# A nanobody at the helix and strand surface of an acyl-CoA thioesterase

The binder covered a patch of an acyl-CoA thioesterase from an Acidobacteriota bacterium where helices lie beside a β-strand, mixing hydrophobic side chains with acidic ones. All structures and binding changes described here were computed, and none was observed experimentally.

Target sequence: MRRAVTAVRVRYPEVDRMGVVHHTHFFVWFEIGRTELLRHLGCTYAELEEQGIFMPVVEVFCRYRSPARYDELLEVETALQEVSISRVAFSYHLRRTGSDRVLAEGRTVHATVNRGGEVIRLPVTYRDLLSRP

Starting nanobody: QVQLQESGGGLVQAGGSLRLSCAASGTIFLILDMGWYRQAPGKEREFVATIGLAGTTSYADSVKGRFTISRDNAKNTVYLQMNSLKPEDTAVYYCAVWAILEGSGGRVKPYWGQGTQVTVSS

Predicted starting complex, target first:
């Protein structure tokens, strides 16, 4: 339950002459994946904002294994890796649809902050919700 | 290093509109989130809006439906379209970006503009 698979199609035009996607576009797909995961869990960015909770990215990691190419259909598998007092971390595995071969894997770390940008404790109700099996 | 150039502030009557722009330049590997904050006299700085690399937006309740954030990734520029302005929107508006610099090893840091004044008269 703490993971979701999101389909994305390679459509962004920063491919090189060989039709290969620039590696920084994987972070676009990671954002799509975590947004959908949170929606799936009933804990959307919009709901958190209403409660004064914001989660800016403070660290990223991506390991590139194989290129992605224009017009491929890919799947971003996104999982909650860690939910702590003031941080939330996601992991990502990118694959072509129908393949178990990982093209890229990644991680993002997010701080929990208030409307003023100050680090806050993630309320226990949200820590419990995001930690559920 | 990152430089943020804000523009578009000014004086406007209540009910009017303004569009803020903020262009980021420097030794940037990637800009993740971009956003706007504001600070009125005697108040703490407050969140207005953010937009992620994929276009995911967040808004403060006080501006929802009136303000629209957008970004142009090719120009490293974020915009804030402010409609139906009210006197309580009067503030200095600060651009913010969360970016990775070339050679930083994946660490994301916030960078802030100098601010642009928005004044809404009744």

Residues are numbered sequentially along each chain, without an antibody numbering scheme. Each candidate was built from the best design so far, the working design, and compared with it.

## CDR1 on the helix, CDR3 along the strand

The first candidate carried L30Y in CDR1, where the binder's Leu30 lay against target Phe27. Relative to the working design, L30Y made the nanobody a poorer predicted binder. No reliable pose emerged, though a rigid, hydroxyl-bearing ring may have fitted this spot less well than leucine.

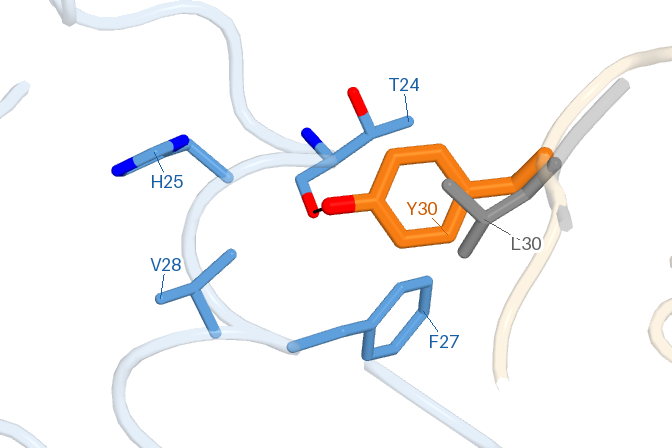
L30Y near target Thr24, His25, Phe27 and Val28, with the old side chain gray, the new one orange and target residues blue. Throughout, dashed lines are the polar contacts of just the one model drawn; only those that persist from model to model count as bonds in the text.

V108I changed a CDR3 valine that touched target Val57, Val58 and Glu59 and made a backbone hydrogen bond with Val58. The computed outcome was a loss of binding. The complex could not be placed with confidence, but even one extra carbon may have crowded the paired backbones.

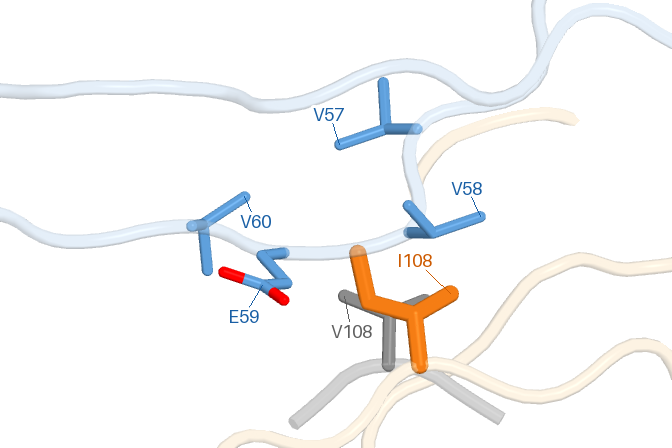
V108I beside target Val57, Val58, Glu59 and Val60.

V108Y put an aromatic ring in place of the same strand-facing valine. Bearing this substitution, the binder was predicted to bind far less strongly. Its pose was again uncertain, and the steeper loss with the larger residue suggested limited room.

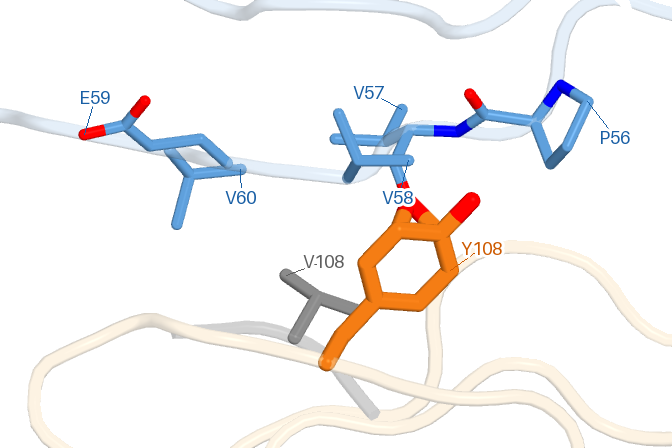
V108Y beside the target stretch from Pro56 to Val60.

G106R added a side chain to a CDR3 glycine whose contact was a backbone hydrogen bond with target Val60. The substitution made the nanobody a better binder in the model. Arg106 kept that bond and also rested on target Val60 and Phe61. It formed no salt bridge, so the gain probably came from its long side chain covering hydrophobic surface. G106R entered the working design.

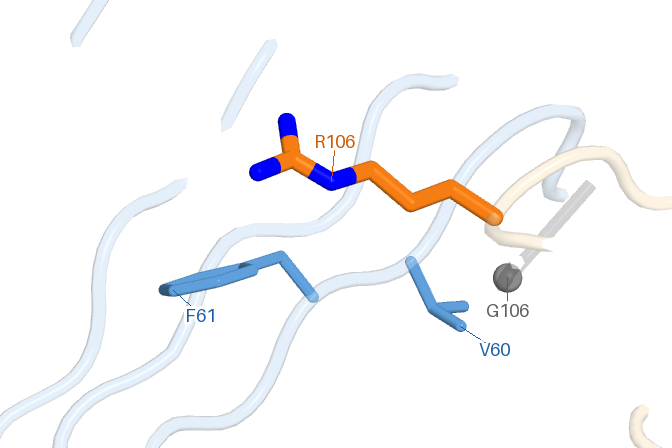
G106R with target Val60 and Phe61.

The next candidate combined T56N, R106L and V108M. The binder's Thr56, in CDR2, had hydrogen-bonded to target Glu31, while Arg106 and Val108 held the strand. The predicted outcome was a large loss of binding, with no dependable pose. A longer residue at 108 fitted the earlier hint of crowding, but any of the three could have been responsible.

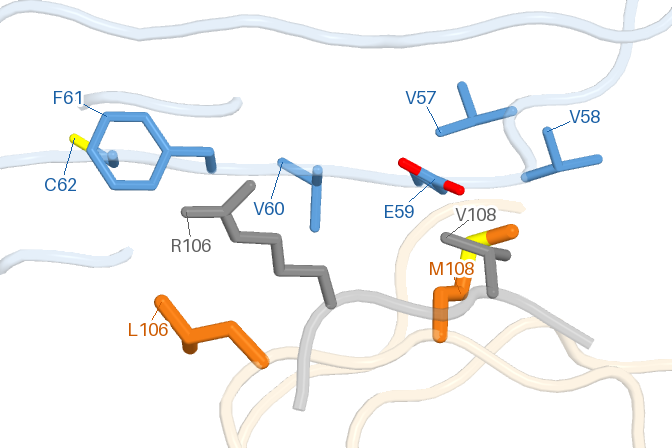
R106L and V108M along target Val57 to Cys62.

## The hydrophobic helix face and neighboring loops

L53Q replaced a CDR2 leucine that sat on target Phe27 and Val28 and whose backbone hydrogen-bonded to Glu31. With this substitution, the binder was expected to bind much less strongly. No trustworthy pose was found. Glutamine is similar in size but polar, so the loss suggested that this patch needed a nonpolar partner.

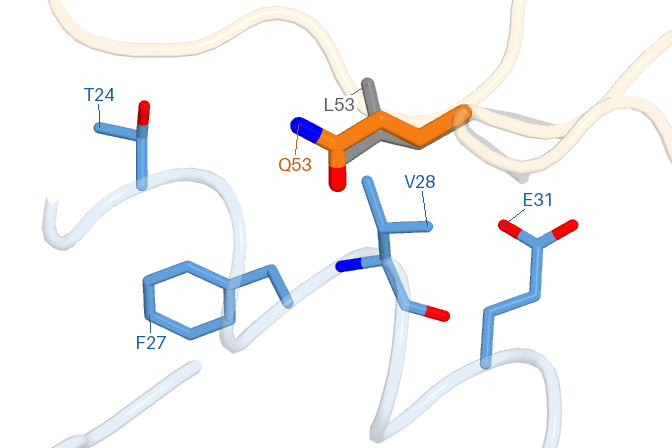
L53Q laid onto the earlier design's pose, with target Thr24, Phe27, Val28 and Glu31.

F29Y, T50Y and G52D came together. The binder's Phe29 had leaned on target His23 and Thr24, Thr50 had no persistent contact, and Gly52 only grazed target Glu31. The three made the nanobody a far poorer predicted binder, and its position was unresolved. Asp52 might have been repelled by Glu31, although either tyrosine could also have interfered.

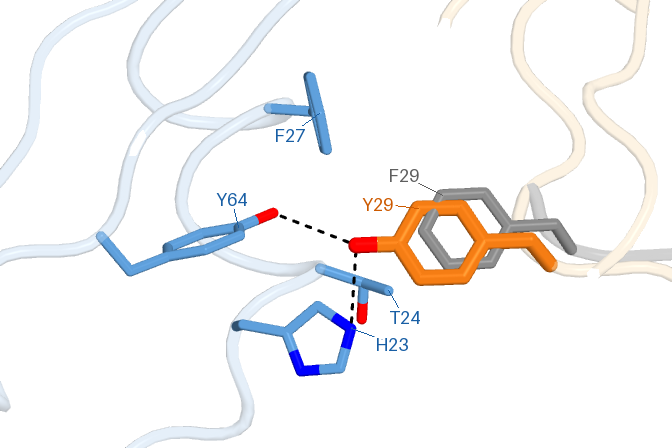
F29Y with target His23, Thr24, Phe27 and Tyr64.

L30M returned to the binder's Leu30, which in the working design touched target Thr24 and Phe27. The modelled outcome was no real change in binding. Met30 met the same two residues, while the binder's Ile100 lost its contact with target Val60. A flexible hydrophobic chain apparently served about as well as leucine, and Leu30 was retained.

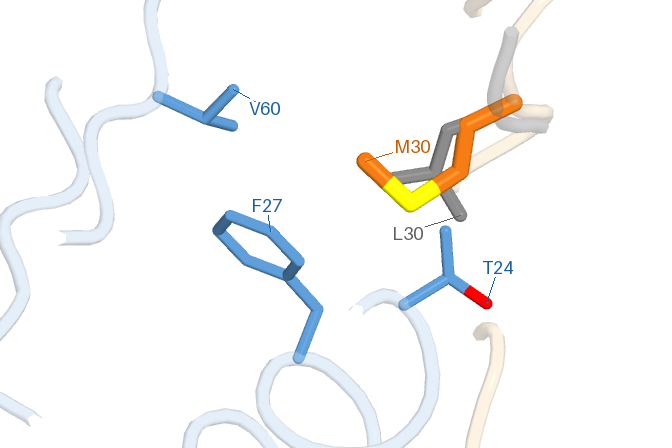
L30M with target Thr24, Phe27 and Val60.

Another candidate carried L30E, L32F and R106S. In the binder, Leu30 had covered target Thr24 and Phe27, Leu32 had touched Val57 and Val60, and Arg106 had lain on Val60 and Phe61. Bearing these substitutions, it was predicted to bind far less strongly and had no reliable pose. Charge against a hydrophobic patch, added bulk and lost strand coverage were all plausible causes.

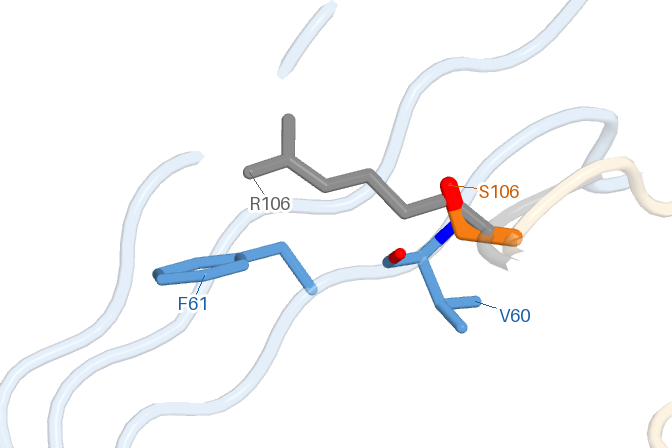
R106S laid onto the earlier design's pose, beside target Val60 and Phe61.

## CDR3 around target Val60

G52D, I100P and R107S changed three binder residues: Gly52 at the fringe of target Glu31, Ile100 against Val60, and Arg107 in slight contact with Val58. Together they made a much poorer binder in the calculation, leaving the pose undetermined. Asp52 again introduced an acid near an acid, and proline could have distorted CDR3, but neither effect was isolated.

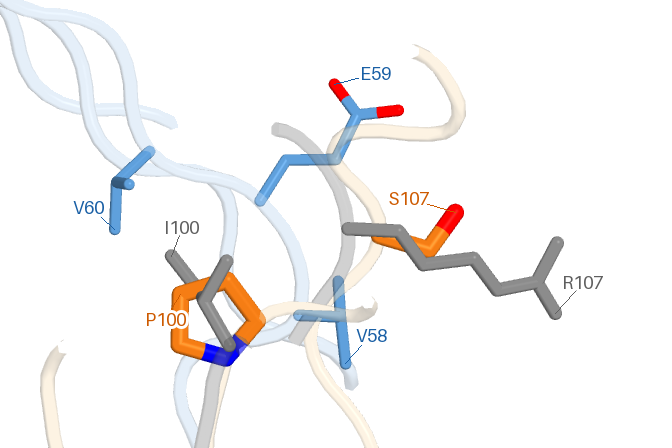
I100P and R107S laid onto the earlier design's pose, with target Val58, Glu59 and Val60.

I100L moved the side-chain branch of the binder residue resting on target Val60. The predicted outcome was a gain in binding. Leu100 itself only brushed Val60, so its own contacts did not explain the result. Elsewhere, binder Asp33 gained a hydrogen bond to the backbone of target Val57, and framework Phe47 gained packing and a backbone hydrogen bond with target Arg115. The binder may have settled slightly differently. I100L was carried forward.

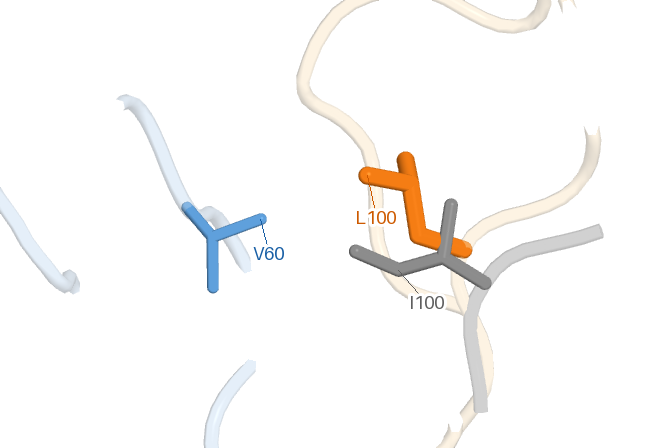
I100L beside target Val60.

## CDR2 and the acidic patch

G52N, S58Y and R107M were tried together. The binder's Gly52 and Arg107 had made only marginal contact with target Glu31 and Val58, respectively, and Ser58 had sat against target Glu49. The candidate was computed to bind far less strongly. With no credible pose, the cause stayed open, though tyrosine may have been too large for the serine's place.

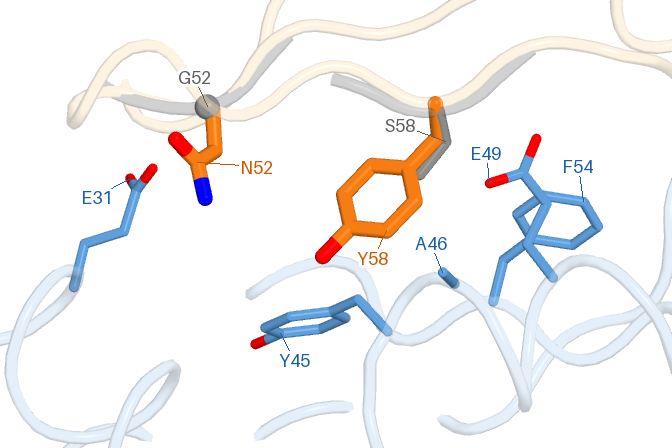
S58Y and G52N laid onto the earlier design's pose, with target Glu31, Tyr45, Ala46, Glu49 and Phe54.

The following candidate combined G52R, T56Y and W98Y. The binder's Gly52 had scarcely reached target Glu31, Thr56 had hydrogen-bonded to it through both backbone and side chain, and CDR3 Trp98 had rested on target Pro56. Relative to the working design, these substitutions made a better predicted binder, and all three were kept.

Arg52 formed salt bridges with target Glu31 and Glu49 and lay against Tyr45. Tyr56 traded the threonine's hydrogen bonds for packing on Glu31 and Thr35, while Tyr98 stayed on Pro56. Binder Phe29 gained a backbone hydrogen bond to target His23, and binder Asp33 no longer sat close to the like charge of Glu31. The hydrogen bonds that had appeared with I100L were lost. Charge pairing was an attractive explanation, but the gain belonged to the group.

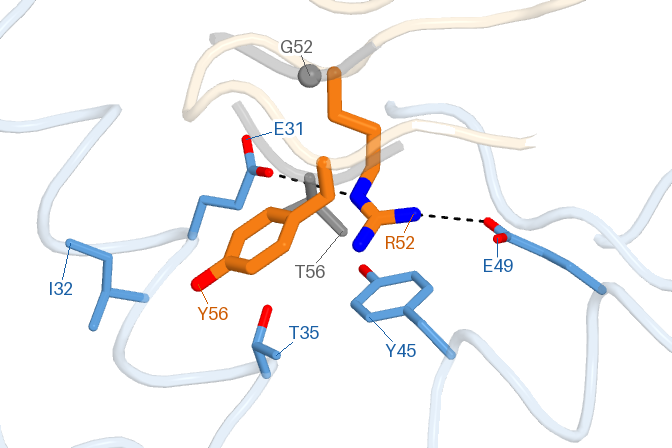
T56Y and G52R with target Glu31, Ile32, Thr35, Tyr45 and Glu49.

Y56F removed the hydroxyl from the binder ring lying on target Glu31 and Thr35. The expected outcome was essentially unchanged binding. Phe56 made the same contacts, and binder Ser58 gained a hydrogen bond to target Glu49. The hydroxyl therefore seemed dispensable, though Tyr56 remained in the working design.

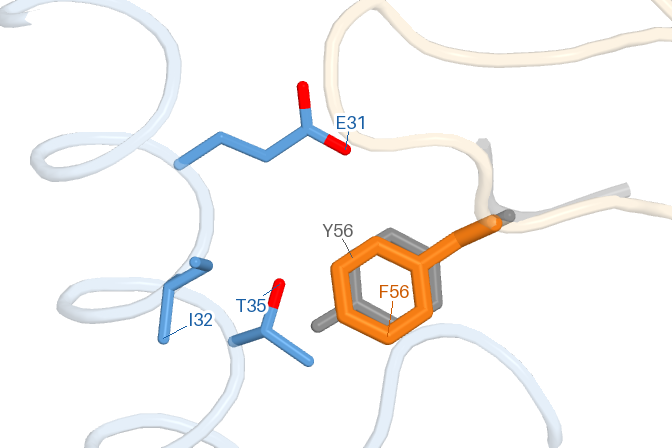
Y56F with target Glu31, Ile32 and Thr35.

L30I, R52G and Y98W altered the binder's Leu30 on target Thr24 and Phe27, Arg52 between Glu31 and Glu49, and Tyr98 on Pro56. Bearing them, the binder bound less strongly in the model. Ile30 and Trp98 kept the same partners, but Gly52 lost both salt bridges and the Tyr45 contact. Binder Asp33 again neared target Glu31, and Phe29 lost its bond to His23, although Ser58 gained one to Glu49. This supported a role for Arg52 without separating it from the other substitutions.

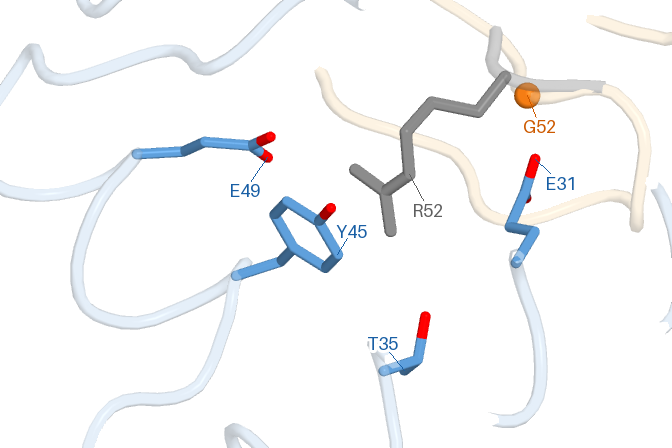
R52G with target Glu31, Thr35, Tyr45 and Glu49.

## What the predictions favor

The best design carried G52R, T56Y, W98Y, I100L and G106R. It had a confidently modelled interface and was predicted to bind far better than the starting nanobody.

Final sequence: QVQLQESGGGLVQAGGSLRLSCAASGTIFLILDMGWYRQAPGKEREFVATIRLAGYTSYADSVKGRFTISRDNAKNTVYLQMNSLKPEDTAVYYCAVYALLEGSGRRVKPYWGQGTQVTVSS

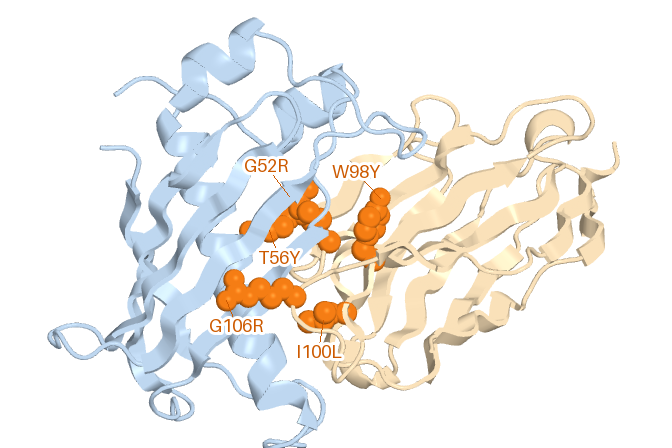
The whole final complex, with the target pale blue, the binder pale orange and side chains differing from the start as orange spheres.

Along the target strand, the predictions favored backbone pairing from binder positions 106 and 108 to Val60 and Val58, with arginine at 106 covering Val60 and Phe61 and a compact valine at 108. Leucine was preferred to isoleucine at 100, apparently indirectly.

On the helix face from target His23 to Val28, they favored hydrophobic binder residues: Phe29, leucine or methionine at 30, and Leu53. At target Glu31 and Glu49, the preferred combination had arginine at binder position 52 and either aromatic ring tried at 56, together with Tyr98 on target Pro56.

The predictions argued against larger side chains at binder position 108, tyrosine at 30 and polar glutamine at 53. Acidic residues at 30 or 52 also looked unfavorable, though they were tested only alongside other substitutions.